A tyrosine on a helix, its large aromatic ring set among acidic neighbors, is the most distinctive residue of the site considered here. The target is a DUF2783 domain-containing protein from Haematobacter, possibly a single domain of it, and the binder is a 115-residue nanobody.

Target sequence: MSAVPASHLSSVPQDTGEVAIRTAVAVLLANVRGEYNRLCLVDDLEDLASDSRADEAEVLRTIASQVRRLVKM

Starting nanobody: EVQLVESGGGLVQTGDSLRLSCAASGSGFGPSTMAWFRQAPGKQRELVARVFKEGEAYYADFAKVRFTISRDTAKQTVYLQMSSLRPEDTAVYYCAVERNGTSYWGQGTQVTVSS

Folding the sequences together gives this model.
Amino acid sequence: MSAVPASHLSSVPQDTGEVAIRTAVAVLLANVRGEYNRLCLVDDLEDLASDSRADEAEVLRTIASQVRRLVKM
Amino acid sequence: EVQLVESGGGLVQTGDSLRLSCAASGSGFGPSTMAWFRQAPGKQRELVARVFKEGEAYYADFAKVRFTISRDTAKQTVYLQMSSLRPEDTAVYYCAVERNGTSYWGQGTQVTVSS
């Protein structure tokens, strides 16, 4: 059932948000290197989430959670 | 190469204060951004506070009211003053600095806050 791509051609609703989040995390990790800097980034993302609307805050906290799991990578 | 040594941890009671110290040595201590992180058992390491080379400080939300980071450049030392300690502050506290993509960490100092 998941054979239909959607994100770029609007055909797969399989979590375009999830793809966007994974892409954002990949870009952030490519540009923010090392455990120290990545943990600081997590804190920055969580601070921003606290100042954001609920839907934006959820996205930011999800990104922060994924970066936190990957700080040593 | 930077070497960091934390001290000042211990066992205290809820409501107590502690001051942690981090002595830095090695080449190029200079005006670098320094930070305190903590790691509670079973949890991932998290930022507590950082002090930038210009002297500004930033704090994680949980630390904004109760903790103060400061530095003494002449002594190559950074401090974390912790007040109104709570059991959830129990963790190993690490001093850290980042340089050219490399993170340098102290060995950590244990803070235990009893109920």

All structures and binding outcomes here are computed predictions, with no measurements behind them. Numbering runs sequentially along each chain and follows no antibody scheme. Each mutant is made from the working design, the best one so far.

## Mutant 1: G28S

The starting nanobody has no reliable placement on the target, so its contacts are unknown. What happens when its CDR1 residue Gly28 becomes serine?

Result: The prediction is essentially unchanged, and serine is not kept. A small hydroxyl side chain here leaves the placement unresolved.

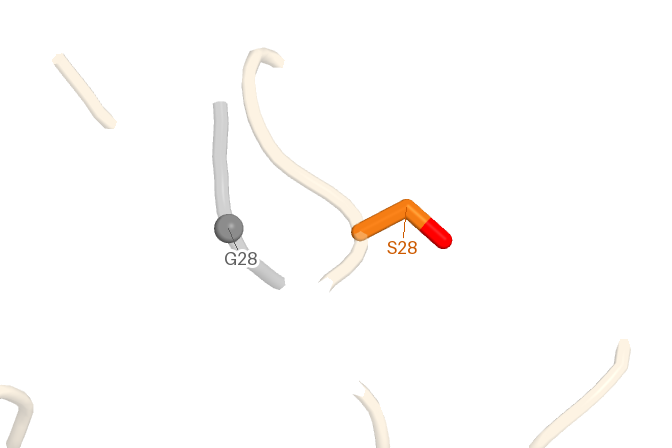
G28S on overlaid binders, with the old side chain gray and the new one orange; target residues, blue in these close-ups, are too distant to appear. Here and below, any dashes link polar atoms that lie close in one sampled model; the text goes by what most predictions agree on, which may be fewer bonds.

## Mutant 2: R50E and S103G

Binder Arg50 in CDR2 and Ser103 in CDR3 have no known partners yet. How does the design fare with glutamate at 50 and glycine at 103?

Result: The calculation disfavors the pair. The placement stays uncertain, and the charge reversal cannot be separated from the loss of the serine side chain.

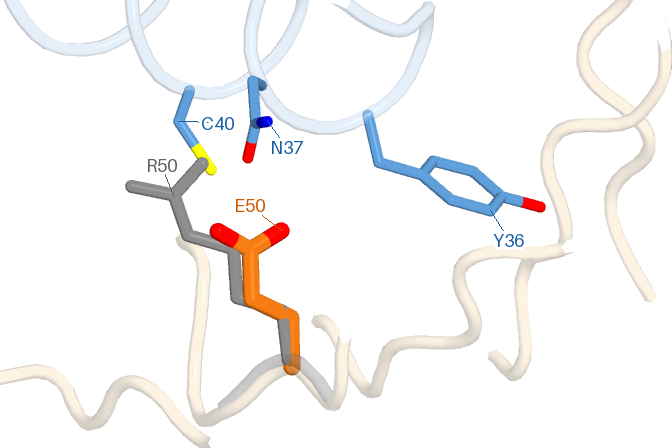
R50E on overlaid binders, with target Tyr36, Asn37 and Cys40.

## Mutant 3: R50F and S103F

What if the same two polar binder residues, still without assignable contacts, both become phenylalanine?

Result: This mutant scores below the working design. The rings add hydrophobic surface, but no dependable complex emerges to explain the decline.

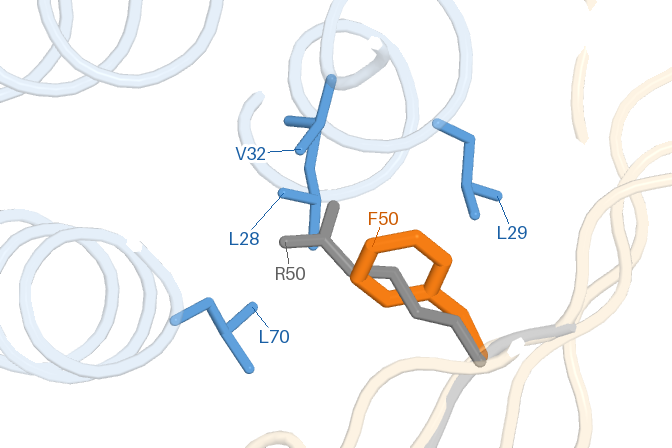
R50F on overlaid binders, with target Leu28, Leu29, Val32 and Leu70.

## Mutant 4: R50I and G101Y

Binder Arg50 becomes isoleucine and CDR3 Gly101 becomes tyrosine, neither having established contacts. Which way does the prediction move?

Result: The predicted effect is negative, and the docking remains unsettled. Every mutant lacking Arg50 loses ground, which suggests that arginine is useful, although each carries a second change.

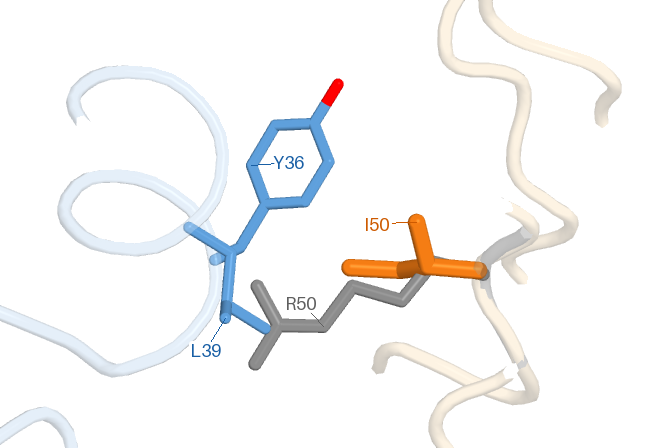
R50I on overlaid binders, with target Tyr36 and Leu39.

## Mutant 5: S103Y

What does tyrosine alone do in place of binder Ser103, whose partners are still undefined?

Result: It scores about level with the working design and is not kept. The binder still lacks a trustworthy placement, so this says little about whether a ring fits here in a formed interface.

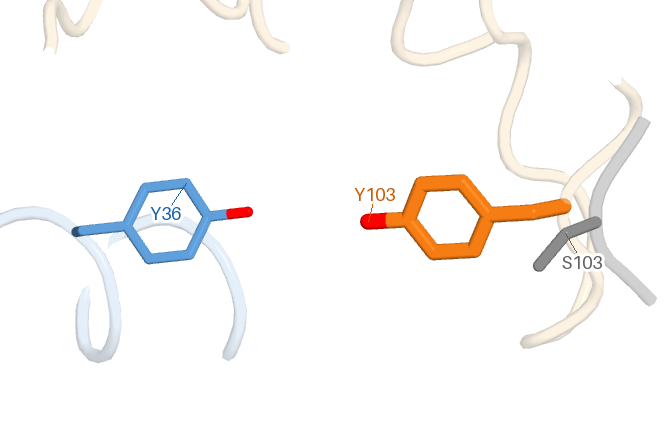
S103Y on overlaid binders, with target Tyr36.

## Mutant 6: T33D

Binder Thr33 in CDR1 also has no assignable contacts. What follows when this neutral, branched residue becomes a negatively charged aspartate?

Result: The calculation strongly favors the change, and this mutant becomes the working design. The nanobody now takes a definite position, with Asp33 just grazing target Tyr36. So slight a contact does not explain the gain; aspartate may act indirectly, perhaps by organizing nearby binder side chains.

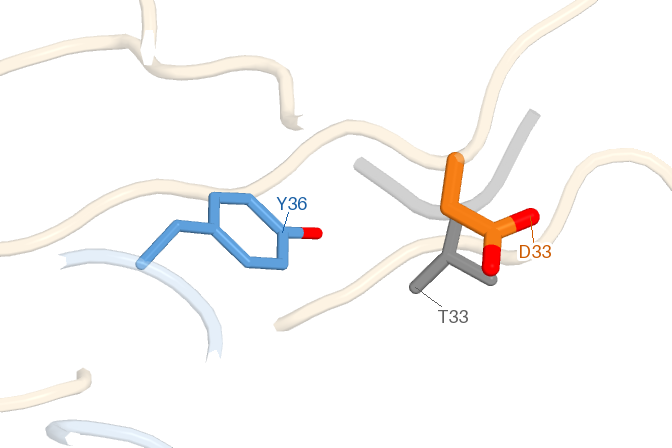
T33D beside target Tyr36.

## Mutant 7: T102V

With Asp33 in place, binder Thr102 in CDR3 makes no lasting contact with the target. Does valine, which swaps its hydroxyl for a methyl, make a difference?

Result: The predicted effect is neutral, and threonine stays. Valine does not engage the target either, which probably explains why these similarly shaped residues perform alike.

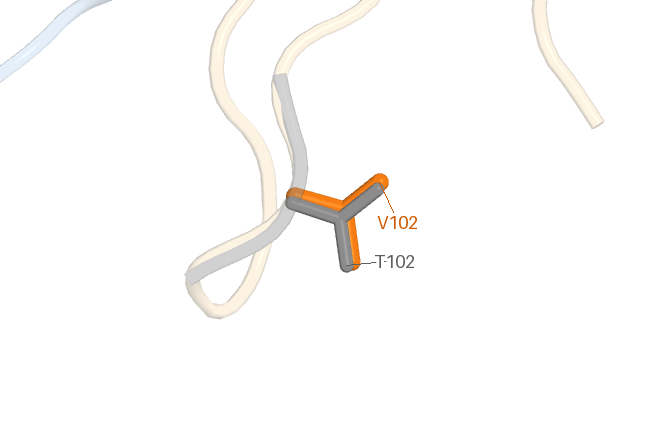
T102V, with no target residue near enough to show.

## Mutant 8: E98L

Binder Glu98 in CDR3 rests against target Tyr36 and Asn37. How does hydrophobic leucine fare in its place?

Result: The mutant is a far poorer predicted binder and loses its defined placement. Glutamate can lay its methylene groups against a ring while offering a polar tip to its surroundings, and leucine probably fills only the first role.

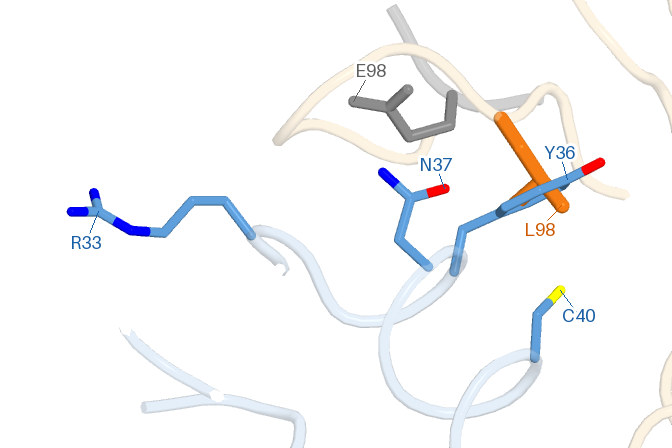
E98L overlaid on the earlier complex, with target Arg33, Tyr36, Asn37 and Cys40.

## Mutant 9: A96Q

Binder Ala96 in CDR3 sits against target Tyr36. What happens when it becomes the longer, polar glutamine?

Result: The change is heavily disfavored by the calculation, and no reliable complex remains. The likely reason is crowding, since alanine's methyl leaves room for the target ring that glutamine would take up.

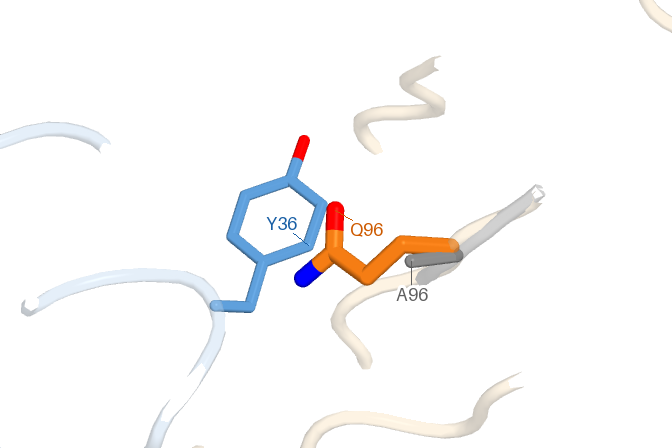
A96Q overlaid on the earlier complex, with target Tyr36.

## Mutant 10: A35M

Binder Ala35 in CDR1 also lies against target Tyr36. How does flexible, nonpolar methionine do here?

Result: It scores far below the working design, and the docking becomes uncertain. Methionine often pairs well with aromatic rings, so its size is a likelier problem than its chemistry.

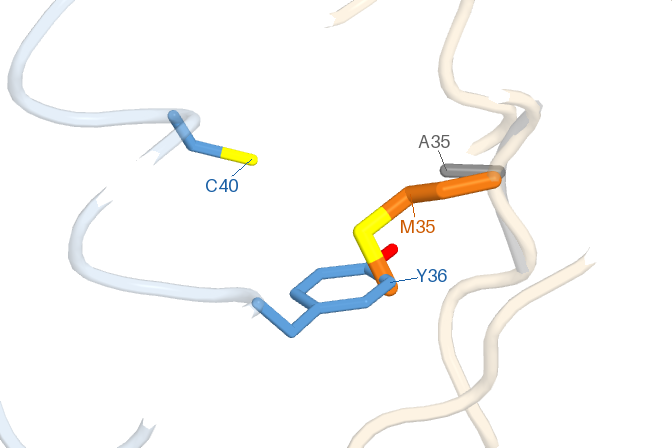
A35M overlaid on the earlier complex, with target Tyr36 and Cys40.

## Mutant 11: D33Y and A35L

Binder Asp33 brushes target Tyr36, while Ala35 sits snugly against it. What if they become tyrosine and leucine, respectively?

Result: The predicted effect is strongly negative. The nanobody docks differently, with Tyr33 only skimming target Asp43 and Leu35 scarcely reaching Tyr36. Extra bulk at 35 may displace the ring, in keeping with A35M, but losing Asp33 could matter as well.

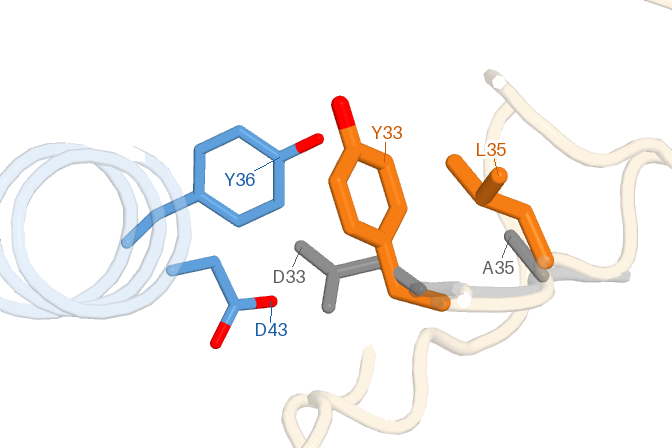
D33Y and A35L on overlaid binders, with target Tyr36 and Asp43.

## Mutant 12: E98M

Methionine is unbranched, like glutamate. What happens when it replaces binder Glu98 against target Tyr36 and Asn37?

Result: This is a much poorer predicted binder, with no settled position on the target. Two differently shaped hydrophobic residues now give the same outcome, suggesting that position 98 needs polarity or charge.

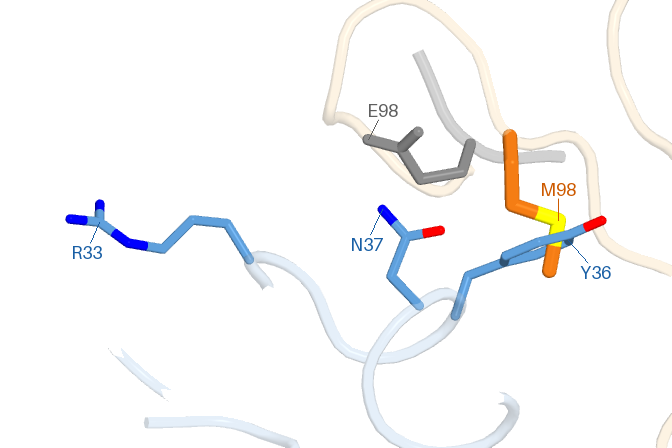
E98M overlaid on the earlier complex, with target Arg33, Tyr36 and Asn37.

## Mutant 13: G101F

Binder Gly101 in CDR3 lightly touches the target loop residues Arg33 and Gly34. What does phenylalanine do at this spot?

Result: The calculation disfavors it. Phe101 finds no consistent contact with the target. Glycine may permit a CDR3 turn or a close approach that a bulky residue hinders.

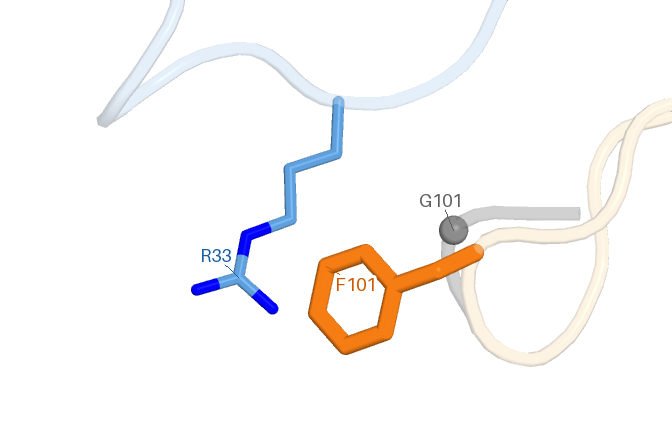
G101F with target Arg33.

## Mutant 14: Y58H

Binder Tyr58 in CDR2 hydrogen-bonds to target Asp43 and Asp47 and also leans on Asp43. How does the smaller histidine ring compare?

Result: The mutant is a better predicted binder and becomes the working design. His58 keeps both hydrogen bonds but gives up the packing. Elsewhere, binder Ser103 and Trp105 lose their hydrogen bonds to target Glu35. The contacts alone do not account for the gain, though histidine can take a positive charge and may suit the acidic patch.

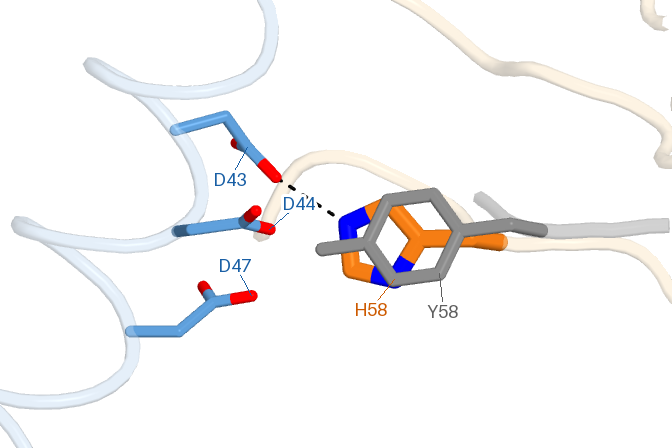
Y58H with target Asp43, Asp44 and Asp47.

## Mutant 15: Y59G and V97T

Binder Tyr59 in CDR2 has no persistent target contact, and Val97 in CDR3 only grazes target Tyr36. What comes of glycine at 59 together with threonine at 97?

Result: The pair scores above the working design, and both changes carry forward. Neither position alters its own contacts, but binder Ser103 regains its hydrogen bond to the backbone of target Glu35 and settles against Tyr36. A small shift in CDR3 may be responsible, though neither change can be credited alone.

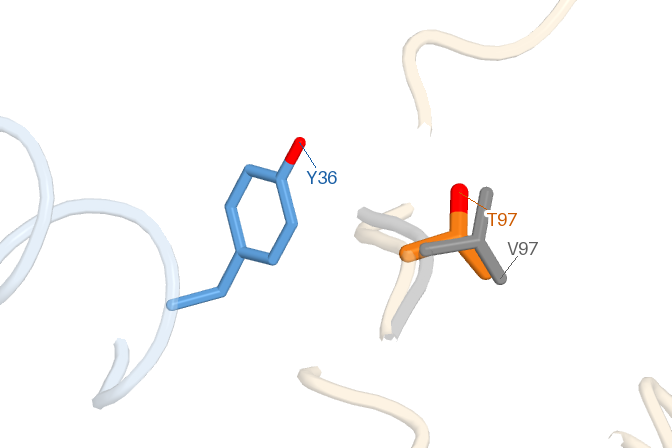
V97T beside target Tyr36.

## Mutant 16: G28T and T97V

Binder Gly28 makes no regular contact with the target, and Thr97 just reaches target Tyr36. What if 28 becomes threonine while 97 returns to valine?

Result: The calculation finds little difference, so the working design stands. Thr28 remains unengaged and Val97 still grazes the ring. Binder His58 picks up a hydrogen bond to target Asp47, a contact that seems to come and go. Meanwhile, binder Glu98 loses its packing with Asn37, and Ser103 its bonds to the target backbone. These shifts may offset each other, and threonine at 97 does not appear essential.

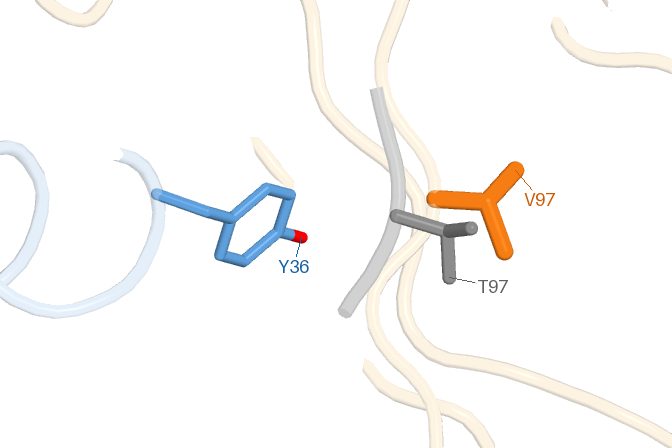
T97V beside target Tyr36.

## Mutant 17: E98Q and S103T

Binder Glu98 contacts target Tyr36 and Asn37. Binder Ser103 lies against Tyr36 and hydrogen-bonds to the target backbone at Glu35 and Tyr36. How do their close relatives, glutamine and threonine, perform?

Result: The predicted effect is negative. Both new residues still meet Tyr36, and Gln98 hydrogen-bonds to Asn37, but Thr103 lacks the backbone bonds and binder Trp105 loses its packing with target Leu39. Threonine's extra methyl may misalign its hydroxyl, or the missing charge at 98 may be the cost.

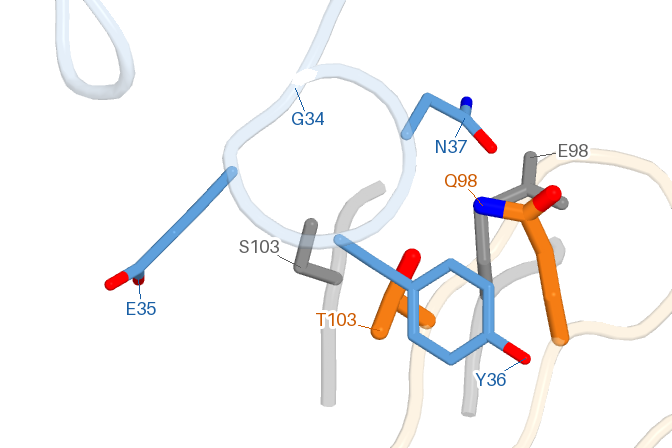
S103T and E98Q with target Gly34, Glu35, Tyr36 and Asn37.

## Mutant 18: A96F

Binder Ala96 still rests against target Tyr36. What happens when phenylalanine puts another aromatic ring there?

Result: The mutant scores far below the working design and can no longer be placed reliably. Polar glutamine and nonpolar phenylalanine fare alike here, which points to a limit on size.

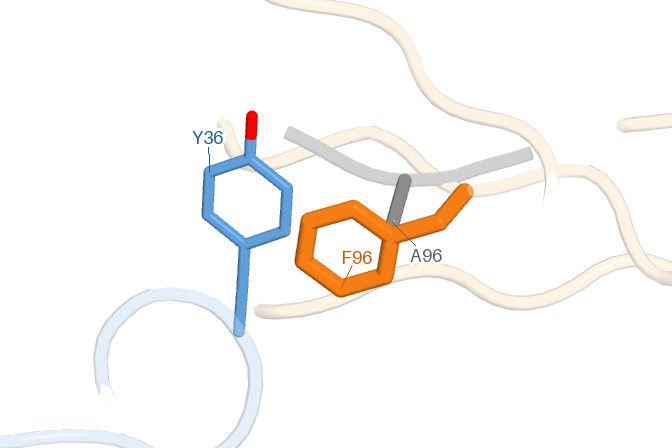
A96F overlaid on the earlier complex, with target Tyr36.

## What the target asks of a binder

The best design overall is mutant 15, which carries T33D, Y58H, Y59G and V97T. It is a far better predicted binder than the start, with a confidently modelled interface.

Final nanobody: EVQLVESGGGLVQTGDSLRLSCAASGSGFGPSDMAWFRQAPGKQRELVARVFKEGEAHGADFAKVRFTISRDTAKQTVYLQMSSLRPEDTAVYYCATERNGTSYWGQGTQVTVSS

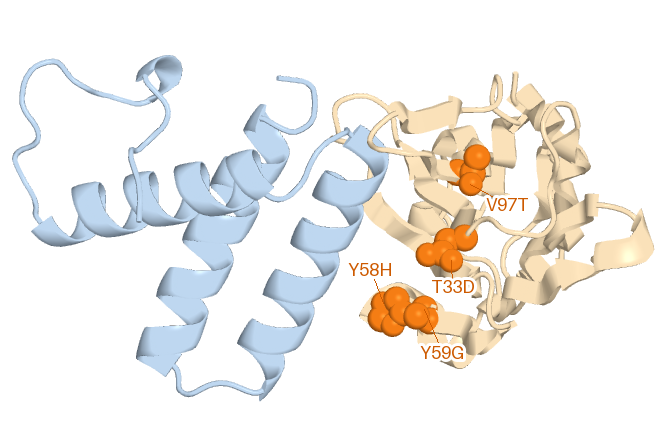
The whole final complex, with the target pale blue, the binder pale orange and the side chains that differ from the start as orange spheres.

The predictions favor a binder that surrounds target Tyr36 while leaving it room. Binder Ala35, Phe37, Ala96, Glu98 and Ser103 all lie against this residue. Among the side chains tried, the preference is for small alanines at 35 and 96 and polar, charged glutamate at 98. Serine at 103 appears useful for its bonds to the target backbone. Aspartate at 33 brings the large predicted gain despite little direct contact.

Farther along the target helix, histidine is favored over tyrosine at binder position 58, where it hydrogen-bonds to Asp43. Binder Arg50 lies against target Cys40 and is probably worth keeping. Gly59 and Thr97 are supported only as a pair.

The nanobody framework also carries much of the interface, although no mutant tests it. Its Phe37, Arg45 and Trp105 gather around target Leu39, its Leu47 meets Asp43, and its Gln44 and the backbone of Arg45 engage Arg68. Binder Asp61 sits near target Asp47, a possible source of repulsion.

The predictions argue against bulk at binder positions 35 and 96, hydrophobic replacements at 98 and an aromatic ring at 101. Around this target's tyrosine, they favor a close fit and well-placed polar groups over added hydrophobic mass.